# Mutating a minibinder against a MerR family transcription regulator

The target was a MerR family transcription regulator from Lactobacillaceae, or possibly one domain of it.

Target sequence: MDDEVAKYTTQEISVLVGMSVSQVHYYDRLGLIPNLRRSENGYRVFTEKNLIWMKNLKIFIDSEMPLKDIRQLTDLVVQGKQATAEKRQAIVEHHLKELEKKQAELKKQVAFMNGFIKTYQQMEKESDER

Starting binder sequence: SKKKKLFEEFKEVAIEYLLEEEDDDEDADPDETKEEFAARIRKFIEENFDPDDEEDQMLFNKFLANYN

The predicted pose of the binder on its target:
């Protein structure tokens, strides 16, 4: 339908998603942008469906999903959205578990930093009370 | 306002960054001048973003942190 009509240039995608033009080109070369078309003049043209995918891609990248897993998600979408939903869910669930591990580690590091700060503040107070 | 100032900064930095990339951009229109390009992107940003929207503000801040 209208969601498959070309709407955006690469530069417009860059600002809508917060991704550099060089990153868009790179991810396309890696096969991470399904069903991307070119105009008669050879320029990349993005549909509304492509924009939705680019926003998802940005989230995967920013959350440090491995590029191979993103490629697998991309290939599965191309094979069939409904048919591969269970496989795609498993990939995302694994990534969620990895994010939860990082969150727990960060929480511990924040606690250590707070402890260091309290120690330094006490040292400063003891110097002043002398 | 603080939200309006953030939006103006985003527009200026985004346009400057994209102009810098234009020389190597295989998707750039060779018949468009730098002035025409900047005007088109500025208008596009003004039409597609809301300076009062929290998700848009998050994108502005993240973009500025990466490209400023």
């Amino acid at each position: 339908m209208d969601d498959e009509v070309a709407k955006y240039t690469t530069q417009e995608i860059s600002v809508l998603v917060g991704m550099s033009v060089s990153q868009v080109h790179y991810y396309d070369r890696l096969g991470l942008i399904p069903n991307l078309r070119r105009s008669e003049n050879g320029y990349r043209v993005f549909t509304e469906k492509n924009l939705i995918w680019m926003k998802n891609l940005k989230i995967f990248i920013d959350s440090e999903m491995p590029l191979k897993d993103i490629r697998q998600l991309t290939d599965l979408v191309v094979q069939g959205k409904q048919a591969t939903a269970e496989k795609r869910q498993a990939i995302v669930e694994h990534h969620l578990k990895e994010l939860e591990k990082k969150q727990a580690e960060l929480k511990k590091q924040v606690a250590f930093m707070n402890g260091f700060i309290k120690t330094y503040q006490q040292m400063e107070k003891e110097s002043d009370e002398r | 306002s603080k939200k309006k100032k953030l939006f103006e900064e985003f527009k200026e930095v985004a346009i400057e960054y994209l102009l810098e990339e234009e020389d190597d951009d295989e998707d750039a229109d060779p018949d468009e001048t730098k002035e025409e390009f900047a005007a088109r992107i500025r208008k596009f940003i003004e039409e597609n973003f809301d300076p009062d929207d929290e998700e848009d503000q998050m994108l502005f801040n993240k973009f500025l942190a990466n490209y400023n």

All structures and outcomes here were predicted rather than measured, and real binding may differ.

## 1. L18A, E21H and D27L

In the binder's first helix, Leu18 grazed target Gln11, Ser14, Val15 and Val21, while Glu21 hydrogen-bonded to target Val21 and Ser22. Binder loop residue Asp27 hydrogen-bonded to target Thr10 and His25 and formed a salt bridge with Arg44.

The mutant ranked far lower than its parent, the starting design, and could not be placed reliably on the target. Leucine cannot reproduce the polar bonds of aspartate, a plausible cause, although the other mutations may have contributed.

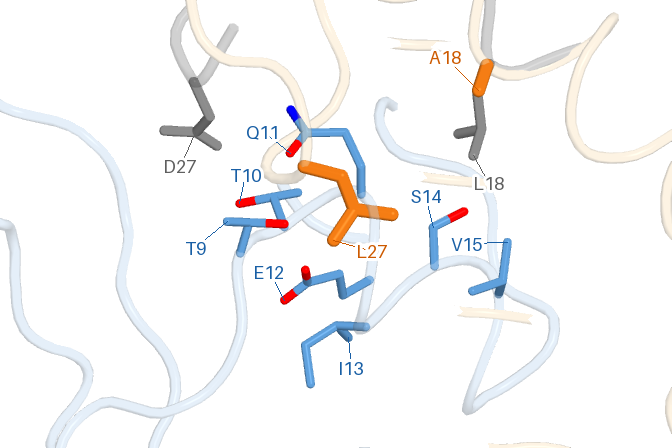
D27L and L18A overlaid on the parent's pose near target Thr9 to Val15, with old side chains gray, new ones orange and target residues blue. Each close-up shows one of several predicted models, with close polar atoms joined by dashes; the discussion ignores those that don't recur across predictions.

## 2. L18N and F44L

Binder Leu18 made only light contact, whereas Phe44, in the second helix, rested against target Tyr8, Glu12, Val15 and Leu16.

The calculation strongly disfavored this pair, and no dependable binding mode emerged. Leucine may have covered the target patch less well than a ring, and asparagine may have weakened nonpolar packing around binder position 18.

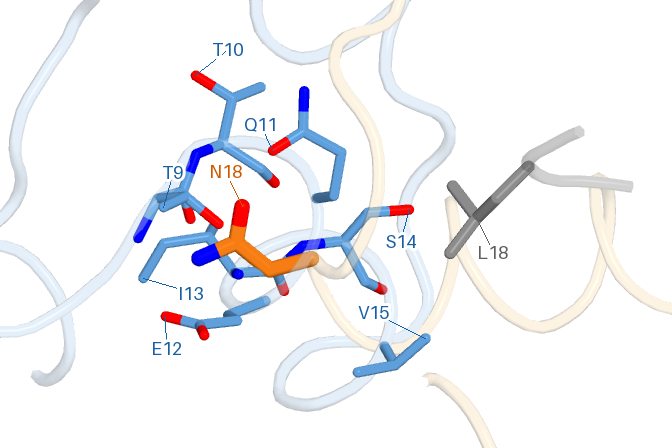
L18N superimposed on the parent's pose, beside target Thr9 to Val15.

## 3. L18E and L59R

Binder Leu18 lay at the edge of target Ser14 and Val15, and Leu59, in the third helix, packed against target Val17.

This mutant also ranked far lower. Glu18 hydrogen-bonded to target Ser14 and touched Val15, and Arg59 bonded to the backbone of target Leu16, but binder Phe44 lost Val15. The new bonds probably did not repay the cost of bringing charges against a largely nonpolar surface.

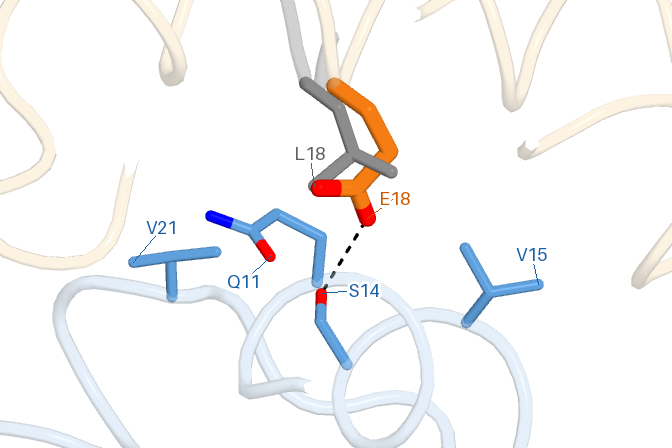
L18E with target Gln11, Ser14, Val15 and Val21.

## 4. F10I and E21Y

Both sites lay in the binder's first helix. Phe10 brushed target Val15, and Glu21 hydrogen-bonded to the target backbone at Val21 and Ser22 and to the Ser22 side chain.

The result was heavily disfavored. Ile10 had no persistent contact, Tyr21 only skimmed target Ser22, and binder Tyr17 lost its packing on target Ser20. The first helix may have shifted, through either the bulk of tyrosine or altered packing within the binder.

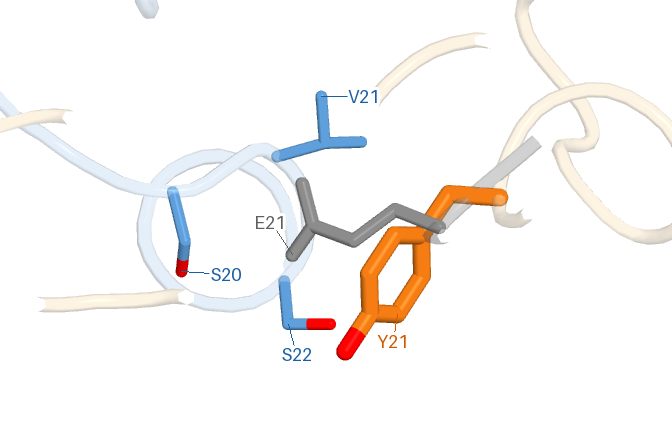
E21Y beside target Ser20, Val21 and Ser22.

## 5. L59F and Y67F

In the binder's third helix, Leu59 touched target Val17. Tyr67 packed against target Ser20 and hydrogen-bonded to its backbone and to Gln23.

The mutant ranked higher and became the parent. Phe59 spanned target Leu16, Val17 and Gly18, Phe67 covered target Gly18, Met19 and Ser20, and binder Phe63 also reached Gly18. Glycine leaves the backbone exposed, so flat rings probably suited this stretch well enough to outweigh the lost hydrogen bonds. Neither mutation was tested alone.

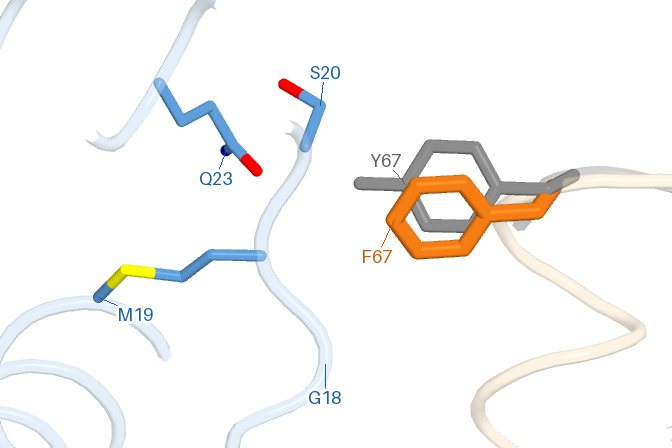
Y67F with target Gly18, Met19, Ser20 and Gln23.

## 6. F44H and F63Y

In the new parent, binder Phe44 lay against target Tyr8, Glu12 and Leu16, and binder Phe63 against target Gly18.

These mutations were strongly disfavored by the calculation. His44 kept target Tyr8 and Glu12 but lost Leu16, while Tyr63 touched target Val15 as well as Gly18. Elsewhere, binder Glu21 lost hydrogen bonds. Both new rings were more polar, which may have suited the nonpolar surface poorly.

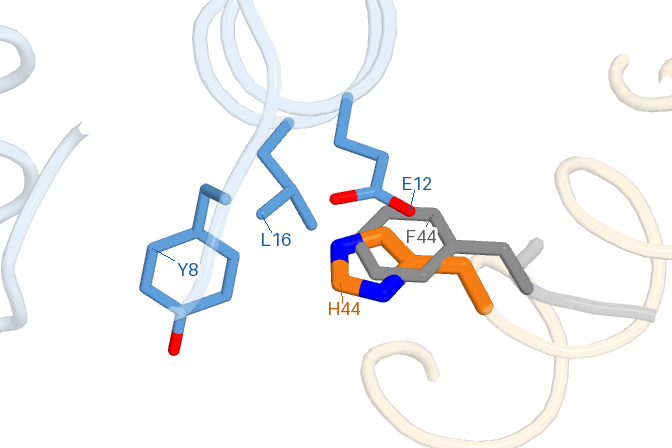
F44H with target Tyr8, Glu12 and Leu16.

## 7. D27W, F44Y and N66Q

Binder Asp27 linked target Thr10, His25 and Arg44, and Phe44 covered the target patch around Leu16. Asn66, in the third helix, scarcely reached target Lys58.

The triple mutant ranked far below the parent, with no trustworthy docked arrangement. Tryptophan removed the charge that paired with Arg44 and added considerable bulk, a likely problem that could not be separated from the other two changes.

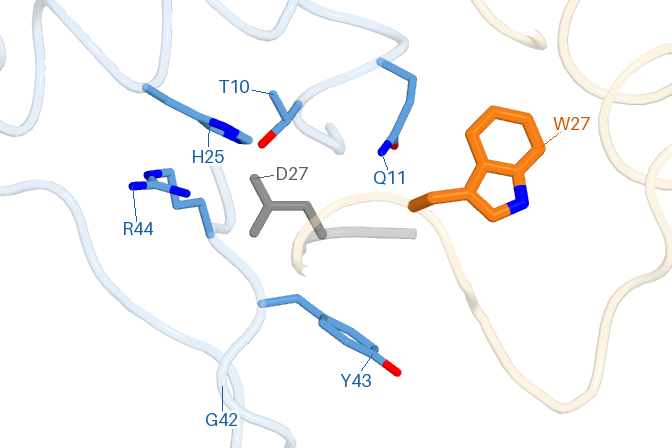
D27W laid onto the parent's pose among target Thr10, Gln11, His25, Gly42, Tyr43 and Arg44.

## 8. E26I and R40S

Glu26 in the binder's loop formed salt bridges with target Arg38 and Arg44. Arg40, in its second helix, paired with target Glu12.

The calculation disfavored the mutant by a wide margin and left its placement uncertain. Serine is too short and uncharged to replace the pairing with Glu12, and a branched nonpolar residue may have fitted the acidic loop badly. Either could have been responsible.

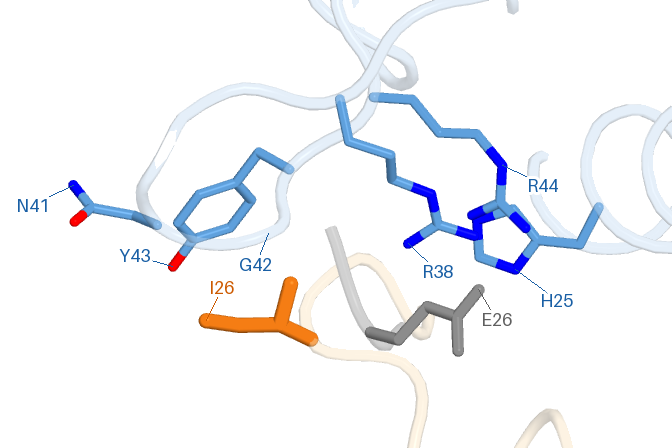
E26I near target His25, Arg38 and Asn41 to Arg44.

## 9. F37L, N48K and L64I

In the binder's second helix, Phe37 packed against target Gln11 and Asn48 against target Leu16. Leu64, in the third helix, had no lasting target contact.

This combination was favored by the calculation and was carried forward as the parent. Leu37 only grazed Gln11, Lys48 stayed on Leu16, and Ile64 remained off the interface. The gains appeared elsewhere: binder Pro30 met target Tyr43, binder Ile41 met Gln11, and binder Arg40 hydrogen-bonded to target Thr9. The binder may have settled differently, but the contacts did not show which mutation helped.

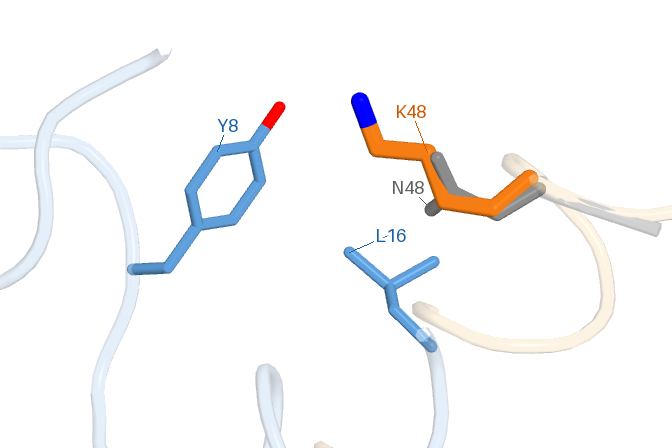
N48K beside target Tyr8 and Leu16.

## 10. L18E, K48R and F49M

Binder Leu18 now rested on target Gln11. Lys48 and the adjacent loop residue Phe49 both touched target Leu16.

The mutant ranked much lower, and no convincing complex was predicted. A charge at position 18 had again accompanied a large drop, although exchanging the Phe49 ring for a flexible chain could also have loosened the packing around Leu16.

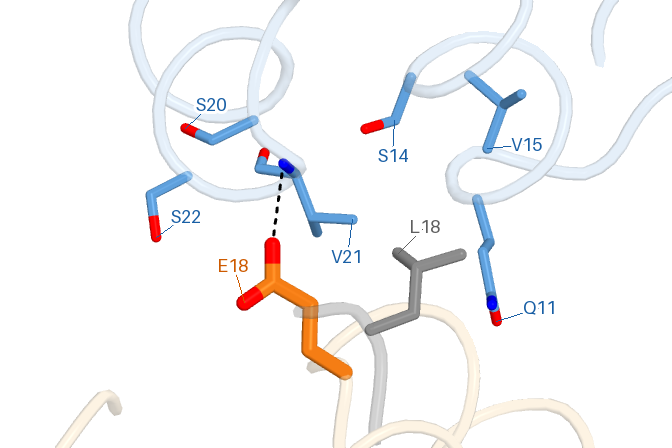
L18E with target Gln11, Ser14, Val15 and Ser20 to Ser22.

## 11. E26P and K62R

Binder Glu26 touched target His25 and formed a salt bridge with Arg44. Lys62, in the binder's third helix, paired with target Asp62.

The ranking was essentially unchanged, and the parent was retained. Pro26 still lay against His25, while Arg62 found no regular partner. Both salt bridges disappeared at little apparent cost, suggesting that neither was essential, as is common for ion pairs exposed to water.

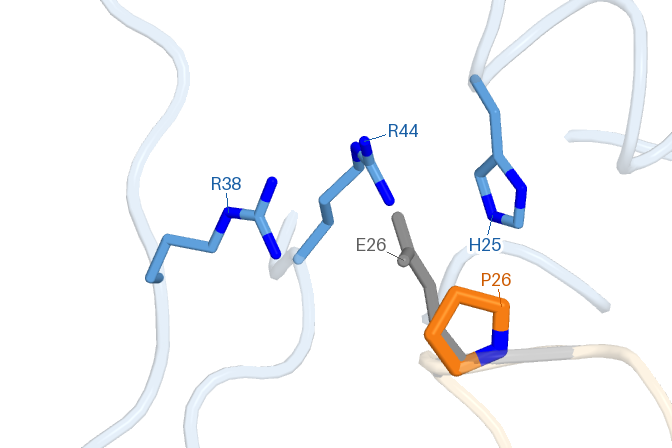
E26P with target His25, Arg38 and Arg44.

## 12. L18S and E26D

In the parent, Leu18 contacted target Gln11, and Glu26 reached target His25 and Arg44.

Shortening both side chains was strongly disfavored. Ser18 still touched Gln11, but Asp26 only brushed target His25, Arg38 and Gly42. Binder Asp27 lost its packing on target Thr10, and the contacts of binder Tyr17 shifted. Because proline had been tolerated at position 26, the missing salt bridge seemed a less likely cause than the loss of leucine or a rearranged loop.

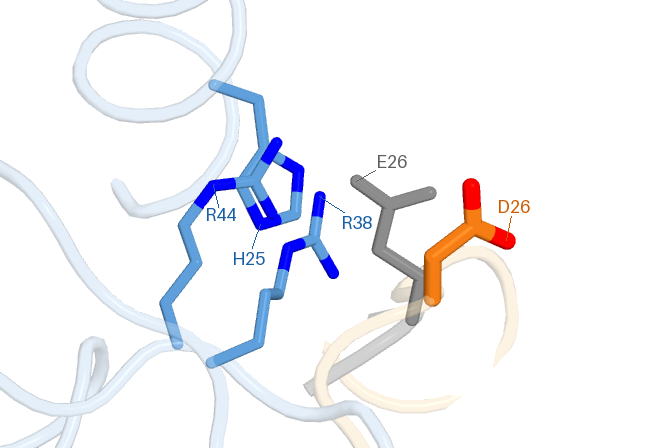
E26D with target His25, Arg38 and Arg44.

## 13. E21F, D27Y and A28W

Binder Glu21 by now made only slight contact with target Val21 and Ser22. In the loop, Asp27 held its bonds to target Thr10, His25 and Arg44, and Ala28 skimmed target Gln11 and Tyr43.

With these aromatic residues, the design ranked far lower and had no well-defined position on the target. The large rings probably crowded a polar site while removing the carboxylate that matched it.

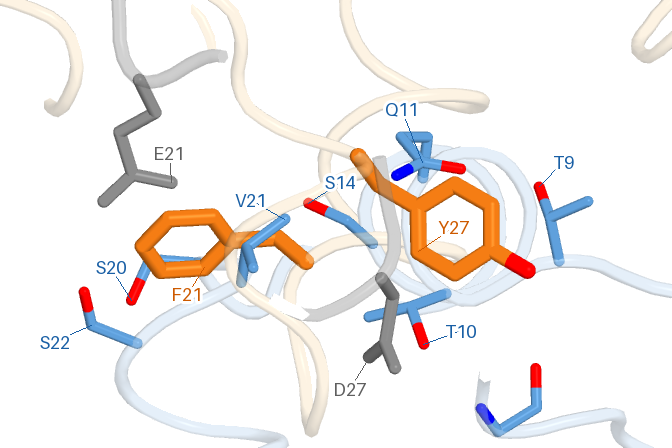
D27Y and E21F overlaid on the parent's pose, with target Thr9 to Gln11, Ser14, Ser20 to Ser22 and Arg44.

## 14. A14V and F67Y

Ala14, in the binder's first helix, lightly touched target Val15. Binder Phe67 covered target Gly18, Met19 and Ser20.

The mutant ranked lower than the parent. Val14 packed against Val15, but the restored Tyr67 kept no stable contact with the target. The added hydroxyl may have hindered the ring from lying along this stretch, though an effect of valine could not be excluded.

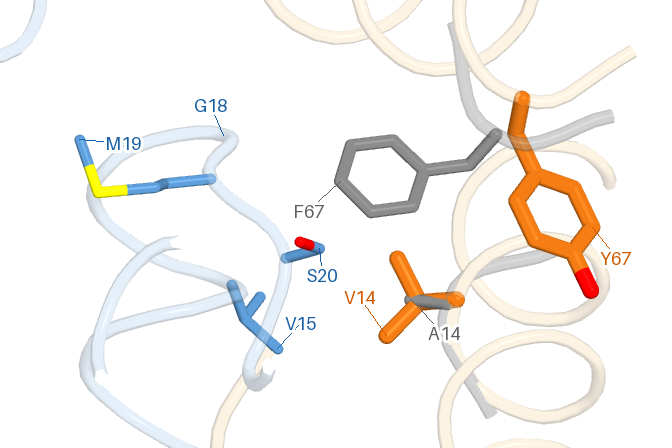
F67Y and A14V with target Val15, Gly18, Met19 and Ser20.

## 15. F49D and F59W

Binder Phe49 and Phe59 both lay against target Leu16, with Phe59 extending over target Val17 and Gly18.

The calculation strongly disfavored the pair and gave no reliable pose. Aspartate put a charge where a ring had met a nonpolar side chain, and tryptophan may have been too large for its site. Either change might have disrupted this patch.

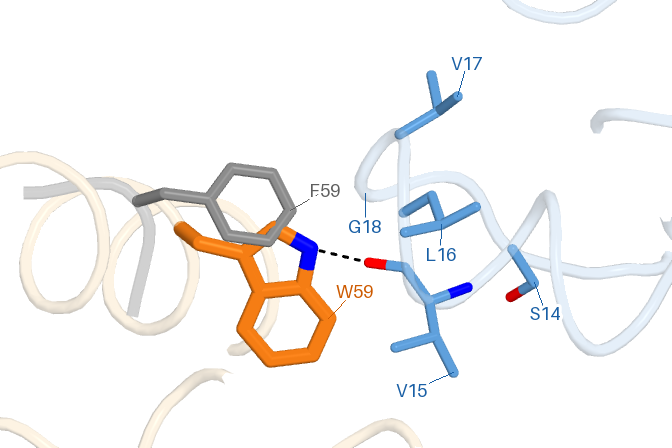
F59W beside target Ser14 to Gly18.

## 16. T33S and K43R

Neither Thr33, in the binder's loop, nor Lys43, in its second helix, touched the target consistently.

The mutant ranked about level with the parent, which was kept. Ser33 and Arg43 also stayed off the interface, although binder Pro30 lost contact with target Tyr43. Conservative changes away from the target presumably had little to alter.

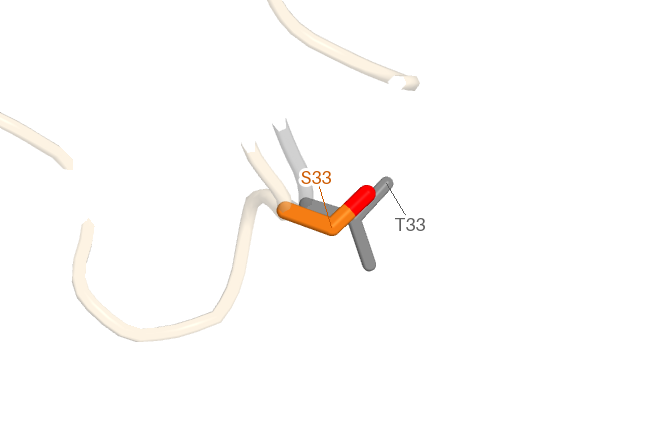
T33S, with no target residue near enough to be drawn.

## The best design and what the predictions favored

The best design was mutant 9, which carried F37L, N48K, L59F, L64I and Y67F. It ranked far higher than the starting binder, and its interface was predicted with confidence.

Final binder sequence: SKKKKLFEEFKEVAIEYLLEEEDDDEDADPDETKEELAARIRKFIEEKFDPDDEEDQMFFNKFIANFN

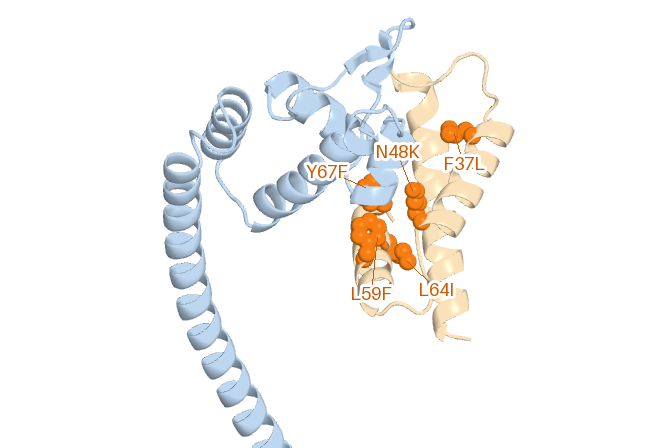
The whole final complex, with the target pale blue, the binder pale orange and side chains that differ from the start as orange spheres.

The predictions favored nonpolar rings along the target stretch from Leu16 to Ser20. Binder Phe44, Phe49 and Phe59 gathered around target Leu16, while Phe63 and Phe67 covered the region at Gly18. Mutants that replaced these rings with polar, charged, smaller or larger side chains all ranked lower.

At the target's polar site, the calculation favored a small acid, binder Asp27, bonded to Thr10, His25 and Arg44. Binder Arg40 supplied a positive charge for target Glu12, and binder Tyr17 and Asp25 added hydrogen bonds to target Val21 and Gln11, respectively. Leucine was preferred at binder position 18 despite its modest contact, whereas the salt bridges of binder Glu26 and Lys62 appeared dispensable.

Because mutations always came in groups, these preferences remained inferences. Overall, the predictions favored keeping the phenylalanines, Leu18, Asp27 and Arg40, and avoiding small or polar residues at binder position 18, bulky hydrophobic ones at 27, and charges at 49 or 59.